The target is the C-terminal domain of human SAGA-associated factor 29 (SGF29). Its site combines acidic loops with a patch of aromatic and other nonpolar side chains, and the binder is an antibody Fv, numbered sequentially along each chain.

Target sequence: GDYVARPGDKVAARVKAVDGDEQWILAEVVSYSHATNKYEVDDIDEEGKERHTLSRRRVIPLPQWKANPETDPEALFQKEQLVLALYPQTTCFYRALIHAPPQRPQDDYSVLFEDTSYADGYSPPLNVAQRYVVACKEPKKK

Starting design: VH: QVQLQESGPGLVKPSQTLSLTCSFSGFSLSTSGVGVGWIRQPSGKGLEWLAHIDSLNRKHYNPSLKSRLTISKDTSKNQVSLKITSVTAADTAVYFCAHIKVLFSKFDYWGQGTLVTVSS VL: DIQMTQSTSSLSASVGDRVTITCRASQSIDRFLNWYQQKPGKAVKLLIYYTSTLESGVPSRFSGSGSGTDYTLTISSLQQEDFATYFCQQGWTQTFTFGQGTKLEIK

Structure prediction before any mutation:
């Protein structure tokens, strides 16, 4: 919508490799230009600290607080919902289905990552912190 | 069918730069969630990961060797290269390249390896 | 760096034996632990990833278990083709490390 992430905020950013597919990465906002409606973000990977200039639709701000399942259940993604989730210990987001939402604010999501190299097309369940799970508007794989 | 093959000089003199090339088929480094890495094994010893590179040109290096290592890719040629500067006898090893799936950090396909000897 | 230790460097066994190989991490790696098999003249082969998931085509006699810092690979009934060197590898960080290896030999 109308929200603009501030310098220093963590975001998921959709970048295109010079010779590859688009990929969602963990990045940090450097600035936003109202004249061009574009962000500058830095890739936070230790070796690939590259700056990208991206339109707003390529940037998804990460949640800044943990939703409480008891008081704000509608703020949580639900079982079988398609999301983008950060693969643990990496700086890349991948498509995943919610396996189980957190039962307490401090709990992680349990997610199933999409990958055709696995028998069911999905990984075994992995835990991902709430702040590293964002909405995915792409349709589920059949 | 995924296949990887290492090529290298066989013999390198001390203080020179060792250059290795991994040529592969059956996958592309343009695919997200995929990488290629280098692992070495001195005779009679274990495996030591050296570096890896992914489709976004992101690079990770073994911290103990980082100042001497450079990894690069040529996606159009299906090749990944590794350079190791200022070699010594301690760099004598069999060098493997391997396909990496980022999910679970698994090295699921390996080359047969190439021996590099550092000797006067 | 996360150090991976395989305390047994060599193990002798007979066909049909149950064999257990251990691997210890210097800190918790949250089950991001993979196992590999190396035979002379053959490519290194991934056996198990994420502690206990068998890679496609790996015989069911191989199994893995563990948590935190302590992990094991078990071969329930050793076959002739299983004599090889086995390595563990942590995948918790992007700076991967392998154990020193355990060589399984014919007794």
């Amino acid at each position: 919508g109308d929200y603009v992430a501030r310098p220093g905020d963590k975001v998921a950013a959709r970048v295109k490799a010079v010779d590859g597919d688009e990929q969602w990465i963990l990045a940090e906002v450097v600035s936003y230009s109202h004249a061009t409606n574009k962000y500058e973000v830095d890739d936070i990977d230790e070796e690939g600290k590259e700056r990208h200039t991206l339109s707003r639709r390529r940037v998804i701000p990460l949640p800044q607080w943990k939703a409480n399942p008891e008081t704000d259940p509608e703020a949580l993604f639900q079982k079988e919902q398609l999301v983008l989730a950060l693969y643990p210990q990496t700086t890349c987001f991948y498509r995943a289905l919610i396996h189980a939402p957190p039962q307490r604010p401090q709990d992680d999501y349990s997610v199933l990552f999409e990958d055709t190299s696995y028998a069911d097309g999905y990984s075994p369940p992995l835990n991902v912190a709430q702040r590293y799970v964002v909405a995915c508007k792409e349709p589920k794989k059949k | 069918q995924v296949q990887l093959q290492e090529s290298g000089p066989g013999l390198v003199k001390p203080s020179q730069t060792l250059s290795l090339t991994c040529s592969f088929s059956g996958f592309s480094l343009s695919t997200s969630g995929v990488g290629v890495g280098w692992i070495r094994q001195p005779s009679g010893k274990g495996l030591e990961w050296l570096a890896h590179i992914d489709s976004l040109n992101r690079k990770h290096y073994n911290p103990s060797l980082k100042s001497r290592l450079t990894i690069s890719k040529d996606t159009s040629k299906n090749q990944v290269s590794l350079k190791i500067t200022s070699v010594t006898a301690a760099d004598t090893a069999v060098y493997f390249c391997a396909h990496i799936k980022v999910l679970f950090s698994k090295f699921d396909y390996w080359g047969q390896g190439t021996l590099v000897t550092v000797s006067s | 760096d996360i150090q991976m230790t395989q305390s047994t460097s060599s193990l002798s066994a007979s066909v049909g034996d149950r064999v257990t190989i251990t691997c210890r991490a210097s800190q918790s790696i949250d089950r991001f632990l993979n196992w590999y098999q190396q035979k002379p003249g053959k490519a290194v082969k991934l056996l198990i990833y994420y502690t206990s998931t068998l890679e496609s085509g790996v015989p069911s006699r191989f199994s893995g278990s563990g948590s935190g810092t302590d992990y094991t690979l078990t071969i329930s009934s050793l076959q002739q083709e299983d004599f090889a060197t086995y390595f563990c590898q942590q995948g918790w960080t992007q700076t991967f490390t392998f154990g020193q290896g355990t060589k399984l030999e014919i007794k």

All structures and binding effects described here, however plausible, are computed rather than measured.

At the start, heavy-chain Val102, Leu103 and Phe104 in CDR-H3 cover the patch around target Tyr87 and Tyr118, while CDR-H2 faces target Gln23, Asp43 and Asp45. Each variant is built on and compared with the best design so far, the incumbent.

For binding to the target, heavy-chain Lys101Tyr is predicted to be neutral. This CDR-H3 position gives up a salt bridge to target Asp115, which the tyrosine only grazes. A new hydrogen bond from heavy-chain Lys106 to target Ser117 may compensate. The mutation is not kept.

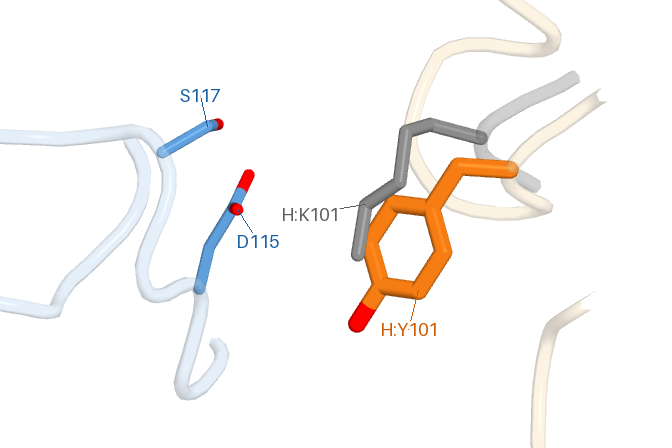
Heavy-chain Lys101Tyr near target Asp115 and Ser117, with the old side chain gray, the new one orange and target residues blue. Only one of the repeated predictions is pictured each time, with dashes for its possible hydrogen bonds; the text goes by what most predictions agree on, which may be fewer bonds.

The prediction for heavy-chain Phe104Trp is affinity-neutral. The larger ring keeps the same nonpolar neighbors and adds a hydrogen bond to target Asp115, but that aspartate loses its salt bridge with heavy-chain Lys101. The exchange may simply cancel out, and Phe104 stays.

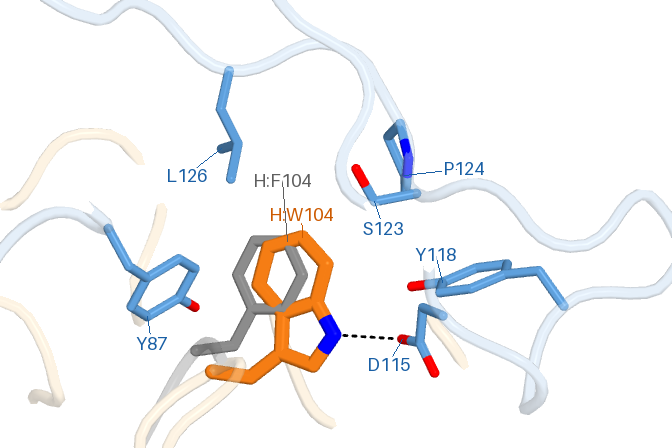
Heavy-chain Phe104Trp among target Tyr87, Asp115, Tyr118 and Leu126.

Light-chain Trp92Tyr leaves the modelled complex about as stable as before. Either ring at this CDR-L3 position rests against target Gln89, suggesting that the smaller aromatic can do the same job. The starting design remains the incumbent.

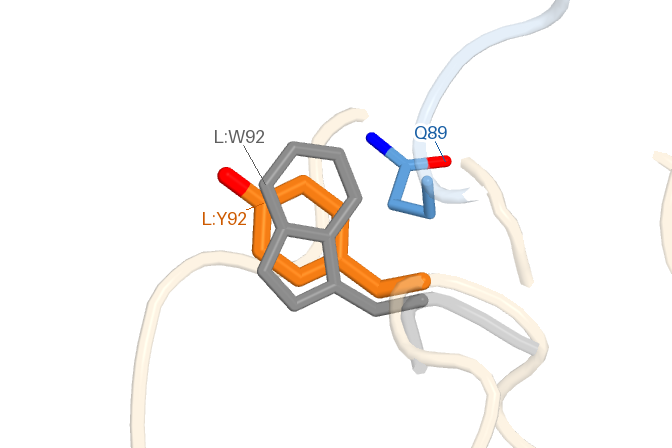
Light-chain Trp92Tyr beside target Gln89.

With heavy-chain Leu56Ser/His60Arg/Lys101Tyr/Leu103Val, binding rises in the model, and this variant becomes the incumbent. In CDR-H2, Arg60 replaces a hydrogen bond to target Asp45 with a salt bridge and reaches target Glu47, as suits a long cation facing acids. Heavy-chain Ser56 retains only target Gln23.

In CDR-H3, Tyr101 lies against target Asp115 and hydrogen-bonds to the backbone of target Glu114, while heavy-chain Lys106 takes over the salt bridge to Asp115. Heavy-chain Val103 keeps target Tyr87 and Phe113 but releases Asp115 and Tyr118. Because the mutations arrive together, none can claim the gain alone.

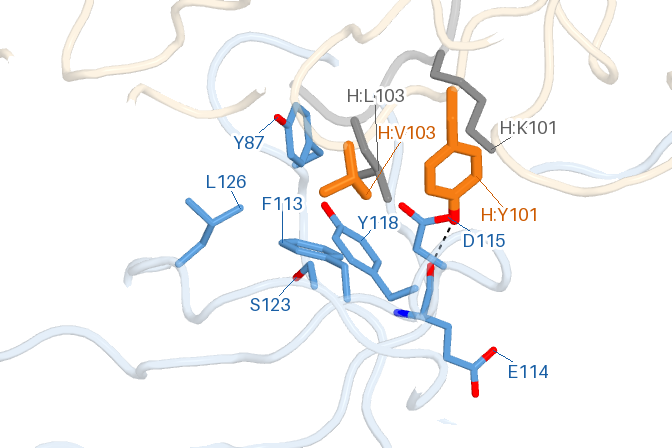
Heavy-chain Leu103Val/Lys101Tyr near target Tyr87, Phe113, Glu114 and Asp115.

For binding in this new background, light-chain Trp92Tyr is again predicted to be neutral. The tyrosine now only brushes target Gln89. Heavy-chain Tyr101 loses its hold on target Glu114 and Asp115, while heavy-chain Arg58 gains contact with target Thr91, perhaps an even trade. Tryptophan stays.

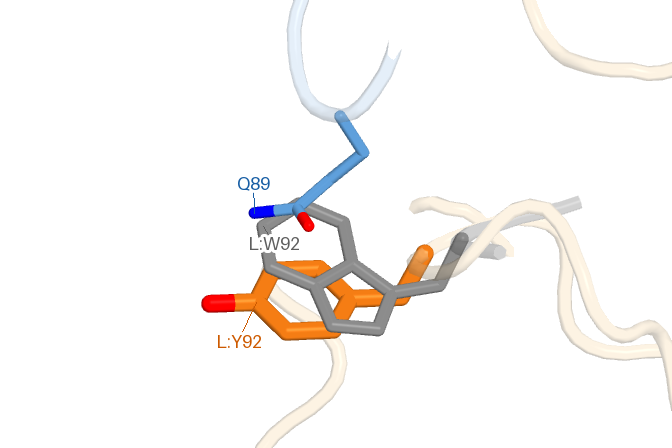
Light-chain Trp92Tyr with target Gln89.

The prediction for heavy-chain Ser56Leu is affinity-reducing. Restoring leucine adds contact with target Ala17, but heavy-chain framework residues Lys73 and Thr75 lose their polar bonds to target Asp19. Extra bulk may disturb the fit against this target loop, so serine stays.

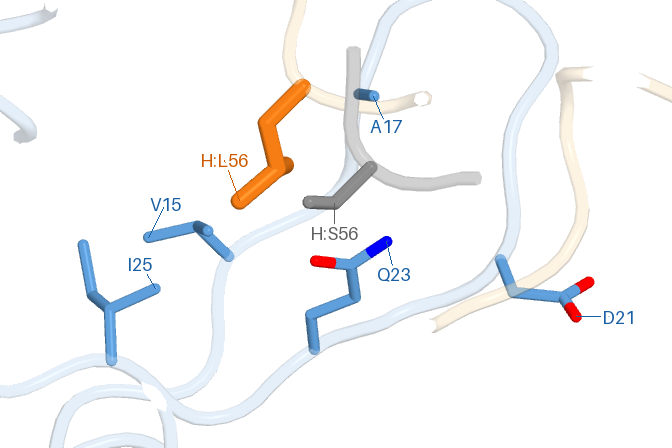
Heavy-chain Ser56Leu near target Val15, Ala17 and Gln23.

Light-chain Glu55Gln stabilizes the modelled complex and is carried forward. Neither side chain at this CDR-L2 position touches the target consistently. Elsewhere, heavy-chain Val103 shifts from target Phe113 to Asp115. Removing a negative charge may ease the approach to an acidic surface, but the contacts do not explain the gain.

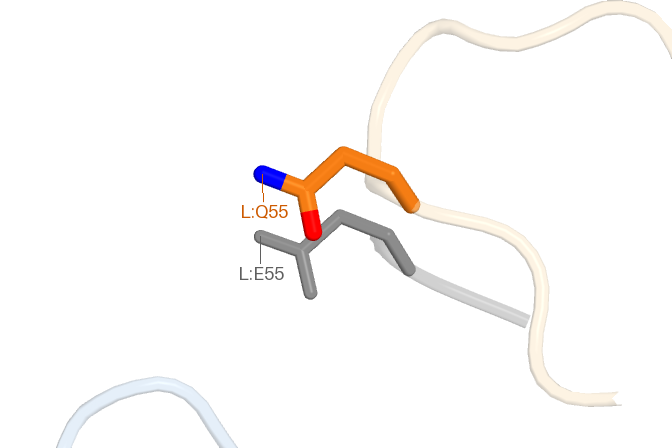
Light-chain Glu55Gln, with no target residue close enough to draw.

With heavy-chain Val103Leu, modelled binding holds steady. Leucine keeps target Tyr87 and Asp115 and extends to Phe113 and Ser123. However, heavy-chain Tyr101 loses its bond to target Glu114 and heavy-chain Phe104 leaves target Tyr118, which may offset the added reach. The incumbent stands.

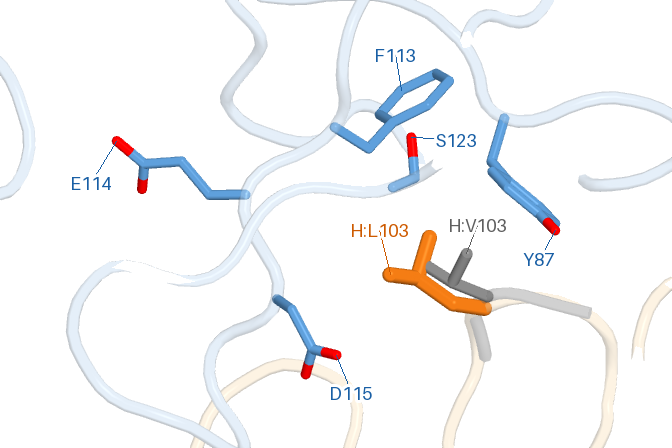
Heavy-chain Val103Leu among target Tyr87, Phe113, Asp115 and Ser123.

For binding to the target, heavy-chain Ser56Tyr/Tyr101Arg/Phe104Tyr/Lys106Gly is predicted to be strongly detrimental. Both new tyrosines add contacts, Tyr56 with target Val15, Ala17 and Ile25, and Tyr104 through hydrogen bonds to target Ser123 and Pro124. But Arg101 leaves target Glu114 and Asp115 for Ser117 and Tyr118, and Gly106 has no side chain to keep the salt bridge to target Asp115. That loss and the bulk at heavy-chain position 56 are plausible causes, though neither is isolated. The set is discarded.

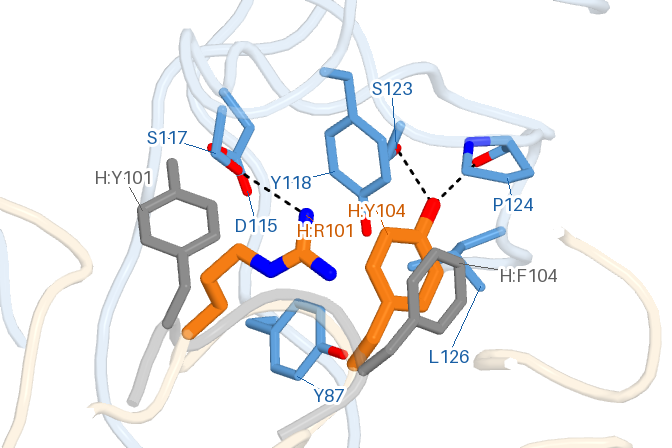
Heavy-chain Phe104Tyr/Tyr101Arg near target Asp115, Ser117, Tyr118 and Ser123.

The prediction for heavy-chain Ser56Leu/Tyr101Arg/Val103Leu with light-chain Trp92Tyr is affinity-reducing. The arginine forms a salt bridge with target Asp115 but lacks the bond to Glu114, both leucines add nonpolar contact, and the tyrosine still meets target Gln89. As with Ser56Leu alone, heavy-chain Thr75 loses hydrogen bonding to target Asp19, hinting at a shared cause. None is kept.

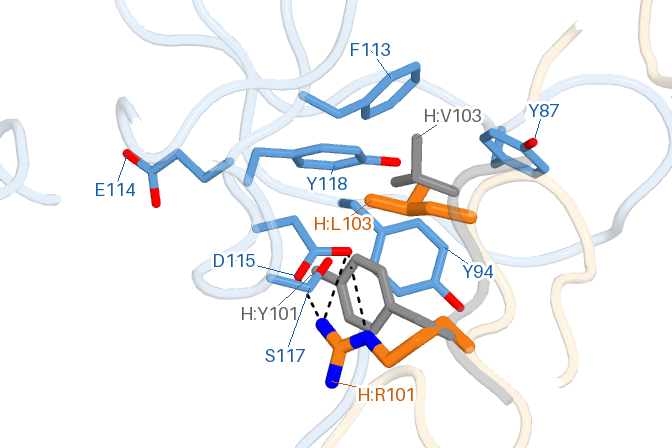
Heavy-chain Val103Leu/Tyr101Arg near target Tyr87, Phe113, Glu114 and Asp115.

Light-chain Thr93Tyr destabilizes the modelled complex and is dropped. Threonine at this CDR-L3 position has no lasting target contact, whereas tyrosine reaches target Gln89. Meanwhile heavy-chain Val102 and Val103 lose target Tyr87 and Asp115, respectively, so the new contact may come at the expense of CDR-H3.

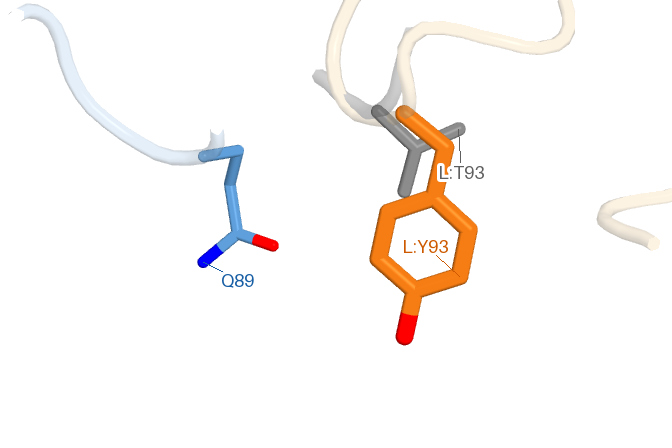
Light-chain Thr93Tyr beside target Gln89.

With light-chain Gln94Leu, modelled binding drops sharply. Glutamine sits against target Thr90, while leucine only skims target Gln89 and Thr90, and heavy-chain Arg58 loses its hydrogen bond to target Thr91. This polar stretch seems to suit an amide better than a branched hydrocarbon. Glutamine stays.

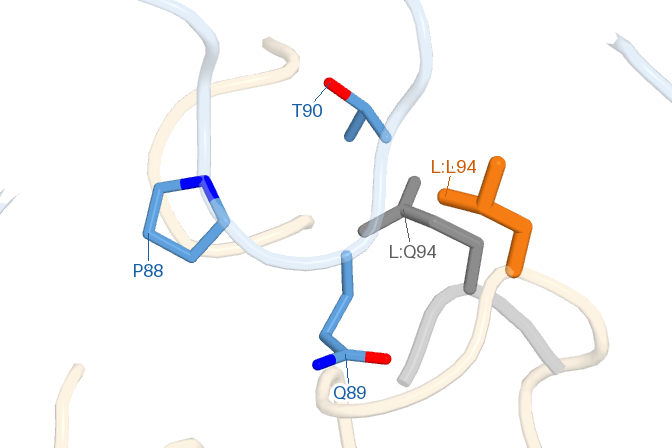
Light-chain Gln94Leu near target Pro88, Gln89 and Thr90.

For binding to the target, heavy-chain Asn57Tyr is predicted to be strongly detrimental. The CDR-H2 asparagine hardly meets target Ala17 and Val18; tyrosine presses on both and hydrogen-bonds to target Asp19. Yet heavy-chain Thr75 loses its backbone bond to that aspartate, and CDR-H3 loses contacts with target Asp115 and Tyr118. Accommodating the ring may unsettle the wider interface, and it is not kept.

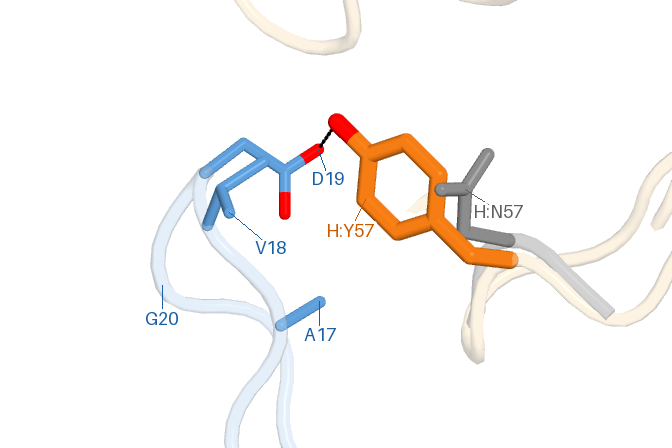
Heavy-chain Asn57Tyr against target Ala17, Val18, Asp19 and Gly20.

The prediction for heavy-chain Ser30Asn is affinity-enhancing, making this variant the incumbent. Both serine and asparagine at this CDR-H1 position make only glancing contact with target Asp21, and nothing changes elsewhere. The contacts offer no explanation for the improvement.

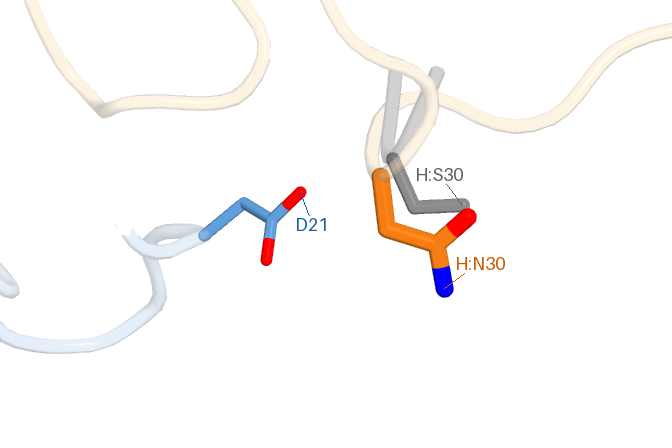
Heavy-chain Ser30Asn beside target Asp21.

Heavy-chain Val102Arg/Val103Ala with light-chain Thr53Asn/Gln94Ser greatly destabilizes the modelled complex and is discarded. In the incumbent, the valines cover target Tyr87, Tyr94 and Asp115, the threonine meets target Tyr118, and the glutamine meets target Thr90. The variant cannot be placed reliably on the target, so its contacts are unknown. Putting a charge on the aromatic patch while shrinking its neighbor is one possible cause.

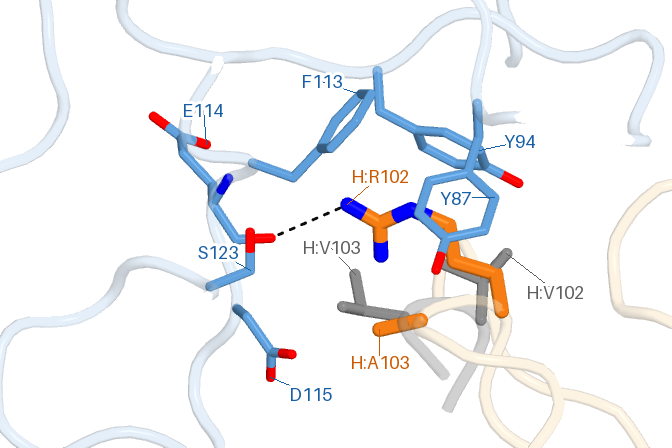
Heavy-chain Val102Arg/Val103Ala with target Tyr87, Tyr94, Phe113 and Asp115.

With heavy-chain Ser56Asn, modelled binding falls steeply. Asparagine keeps contact with target Gln23 and adds a hydrogen bond to it, but heavy-chain Arg58 loses its bond to target Thr91 and the CDR-H3 valines lose contacts. Since polar asparagine and nonpolar leucine both fare worse, size may matter more here than polarity. Serine is retained.

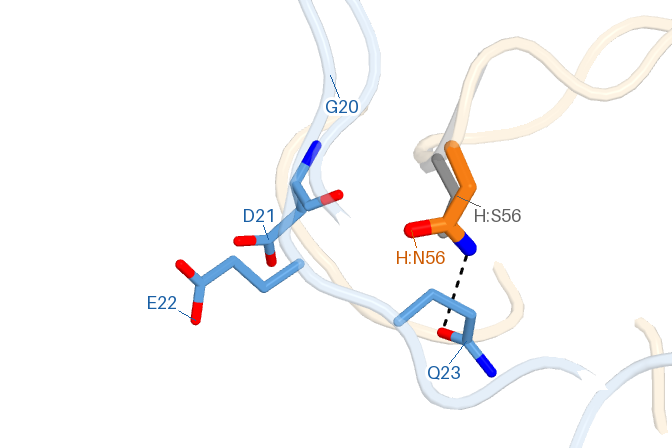
Heavy-chain Ser56Asn near target Asp21, Glu22 and Gln23.

For binding to the target, heavy-chain Arg60Tyr is predicted to be strongly detrimental. Arginine pairs with target Asp45 and lies along target Glu47, whereas tyrosine scarcely reaches the aspartate. This single mutation supports the inference that the acidic loop favors a positive partner. Arginine stays.

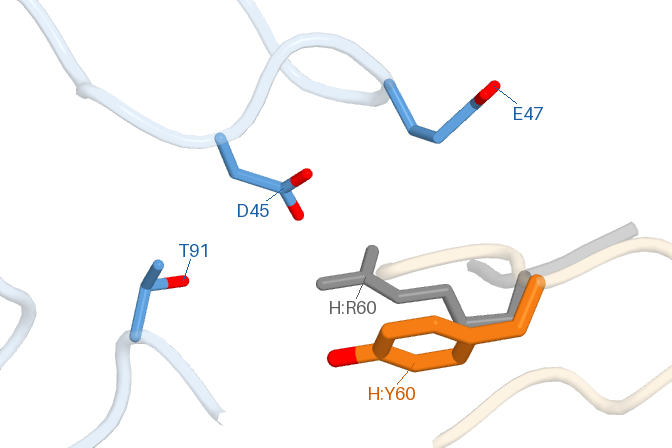
Heavy-chain Arg60Tyr near target Asp45, Glu47 and Thr91.

The prediction for heavy-chain Ser56Leu/Arg60His/Tyr101Lys/Val103Leu is strongly affinity-reducing. This undoes the earlier four-mutation step, and the antibody shifts on the target. The lysine regains its salt bridge to target Asp115 and the leucines reach target Ala17 and Phe113, but heavy-chain positions 60 and 101 lose their bonds to target Asp45 and Glu114. The result supports the incumbent's residues as a group, and they stay.

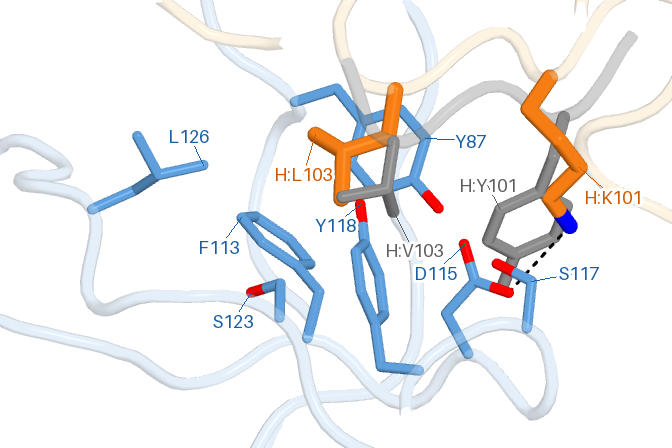
Heavy-chain Val103Leu/Tyr101Lys near target Tyr87, Phe113, Asp115 and Tyr118.

Heavy-chain Val103Leu alone destabilizes the modelled complex this time and is not kept. Leucine again adds target Phe113, but heavy-chain Tyr101 loses target Glu114 and Asp115, and heavy-chain Val102 loses target Tyr87. Together with the earlier neutral result, this suggests that leucine's reach at best repays what it costs its neighbors.

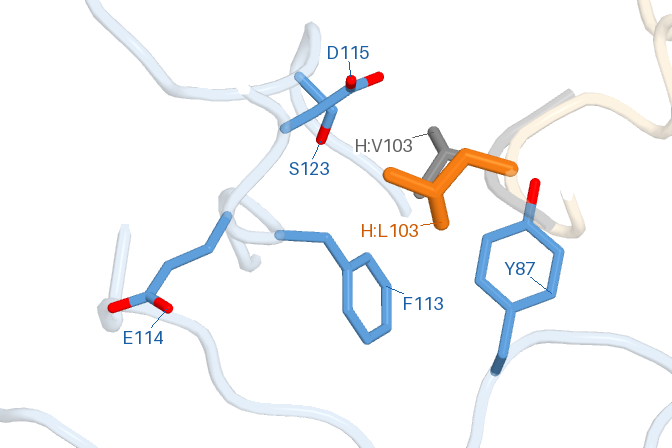
Heavy-chain Val103Leu among target Tyr87, Phe113, Glu114 and Asp115.

The best design overall carries heavy-chain Ser30Asn/Leu56Ser/His60Arg/Lys101Tyr/Leu103Val and light-chain Glu55Gln. It is predicted to bind far better than the start, with a confidently modelled interface.

Final design: VH: QVQLQESGPGLVKPSQTLSLTCSFSGFSLNTSGVGVGWIRQPSGKGLEWLAHIDSSNRKRYNPSLKSRLTISKDTSKNQVSLKITSVTAADTAVYFCAHIYVVFSKFDYWGQGTLVTVSS VL: DIQMTQSTSSLSASVGDRVTITCRASQSIDRFLNWYQQKPGKAVKLLIYYTSTLQSGVPSRFSGSGSGTDYTLTISSLQQEDFATYFCQQGWTQTFTFGQGTKLEIK

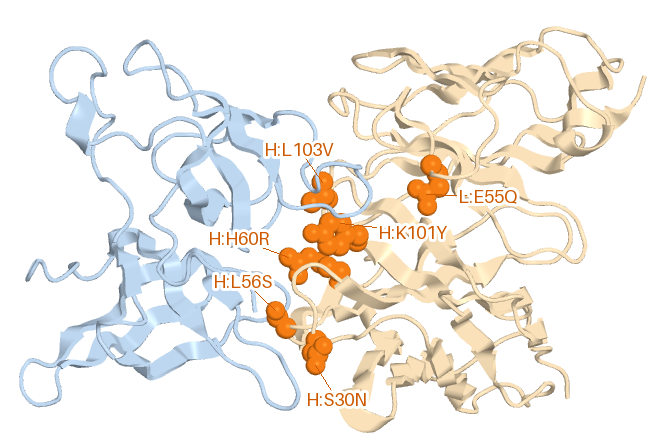
The final complex, with the target pale blue, the binder pale orange and side chains that differ from the start as orange spheres.

The predictions favor a binder that covers the target's aromatic patch with nonpolar side chains and meets its acids with positive charge. Heavy-chain Val102, Val103 and Phe104 cover target Tyr87, Tyr94, Tyr118 and Leu126, with no advantage from enlarging the latter two binder residues. Heavy-chain Arg58, Arg60 and Lys66 engage target Asp43, Asp45 and Glu47, while heavy-chain Lys73 and Thr75 hold target Asp19. Heavy-chain Lys106 pairs with target Asp115, beside heavy-chain Tyr101 on the backbone of target Glu114.

Around this core, the models prefer a small serine at heavy-chain 56, asparagine at heavy-chain 30, and glutamine at light-chain 55 and 94, while light-chain 92 accepts tryptophan or tyrosine. They disfavor losing the arginine at heavy-chain 60 and adding bulk at heavy-chain 56 or 57 or light-chain 93, where new local contacts repeatedly come with losses elsewhere in the interface.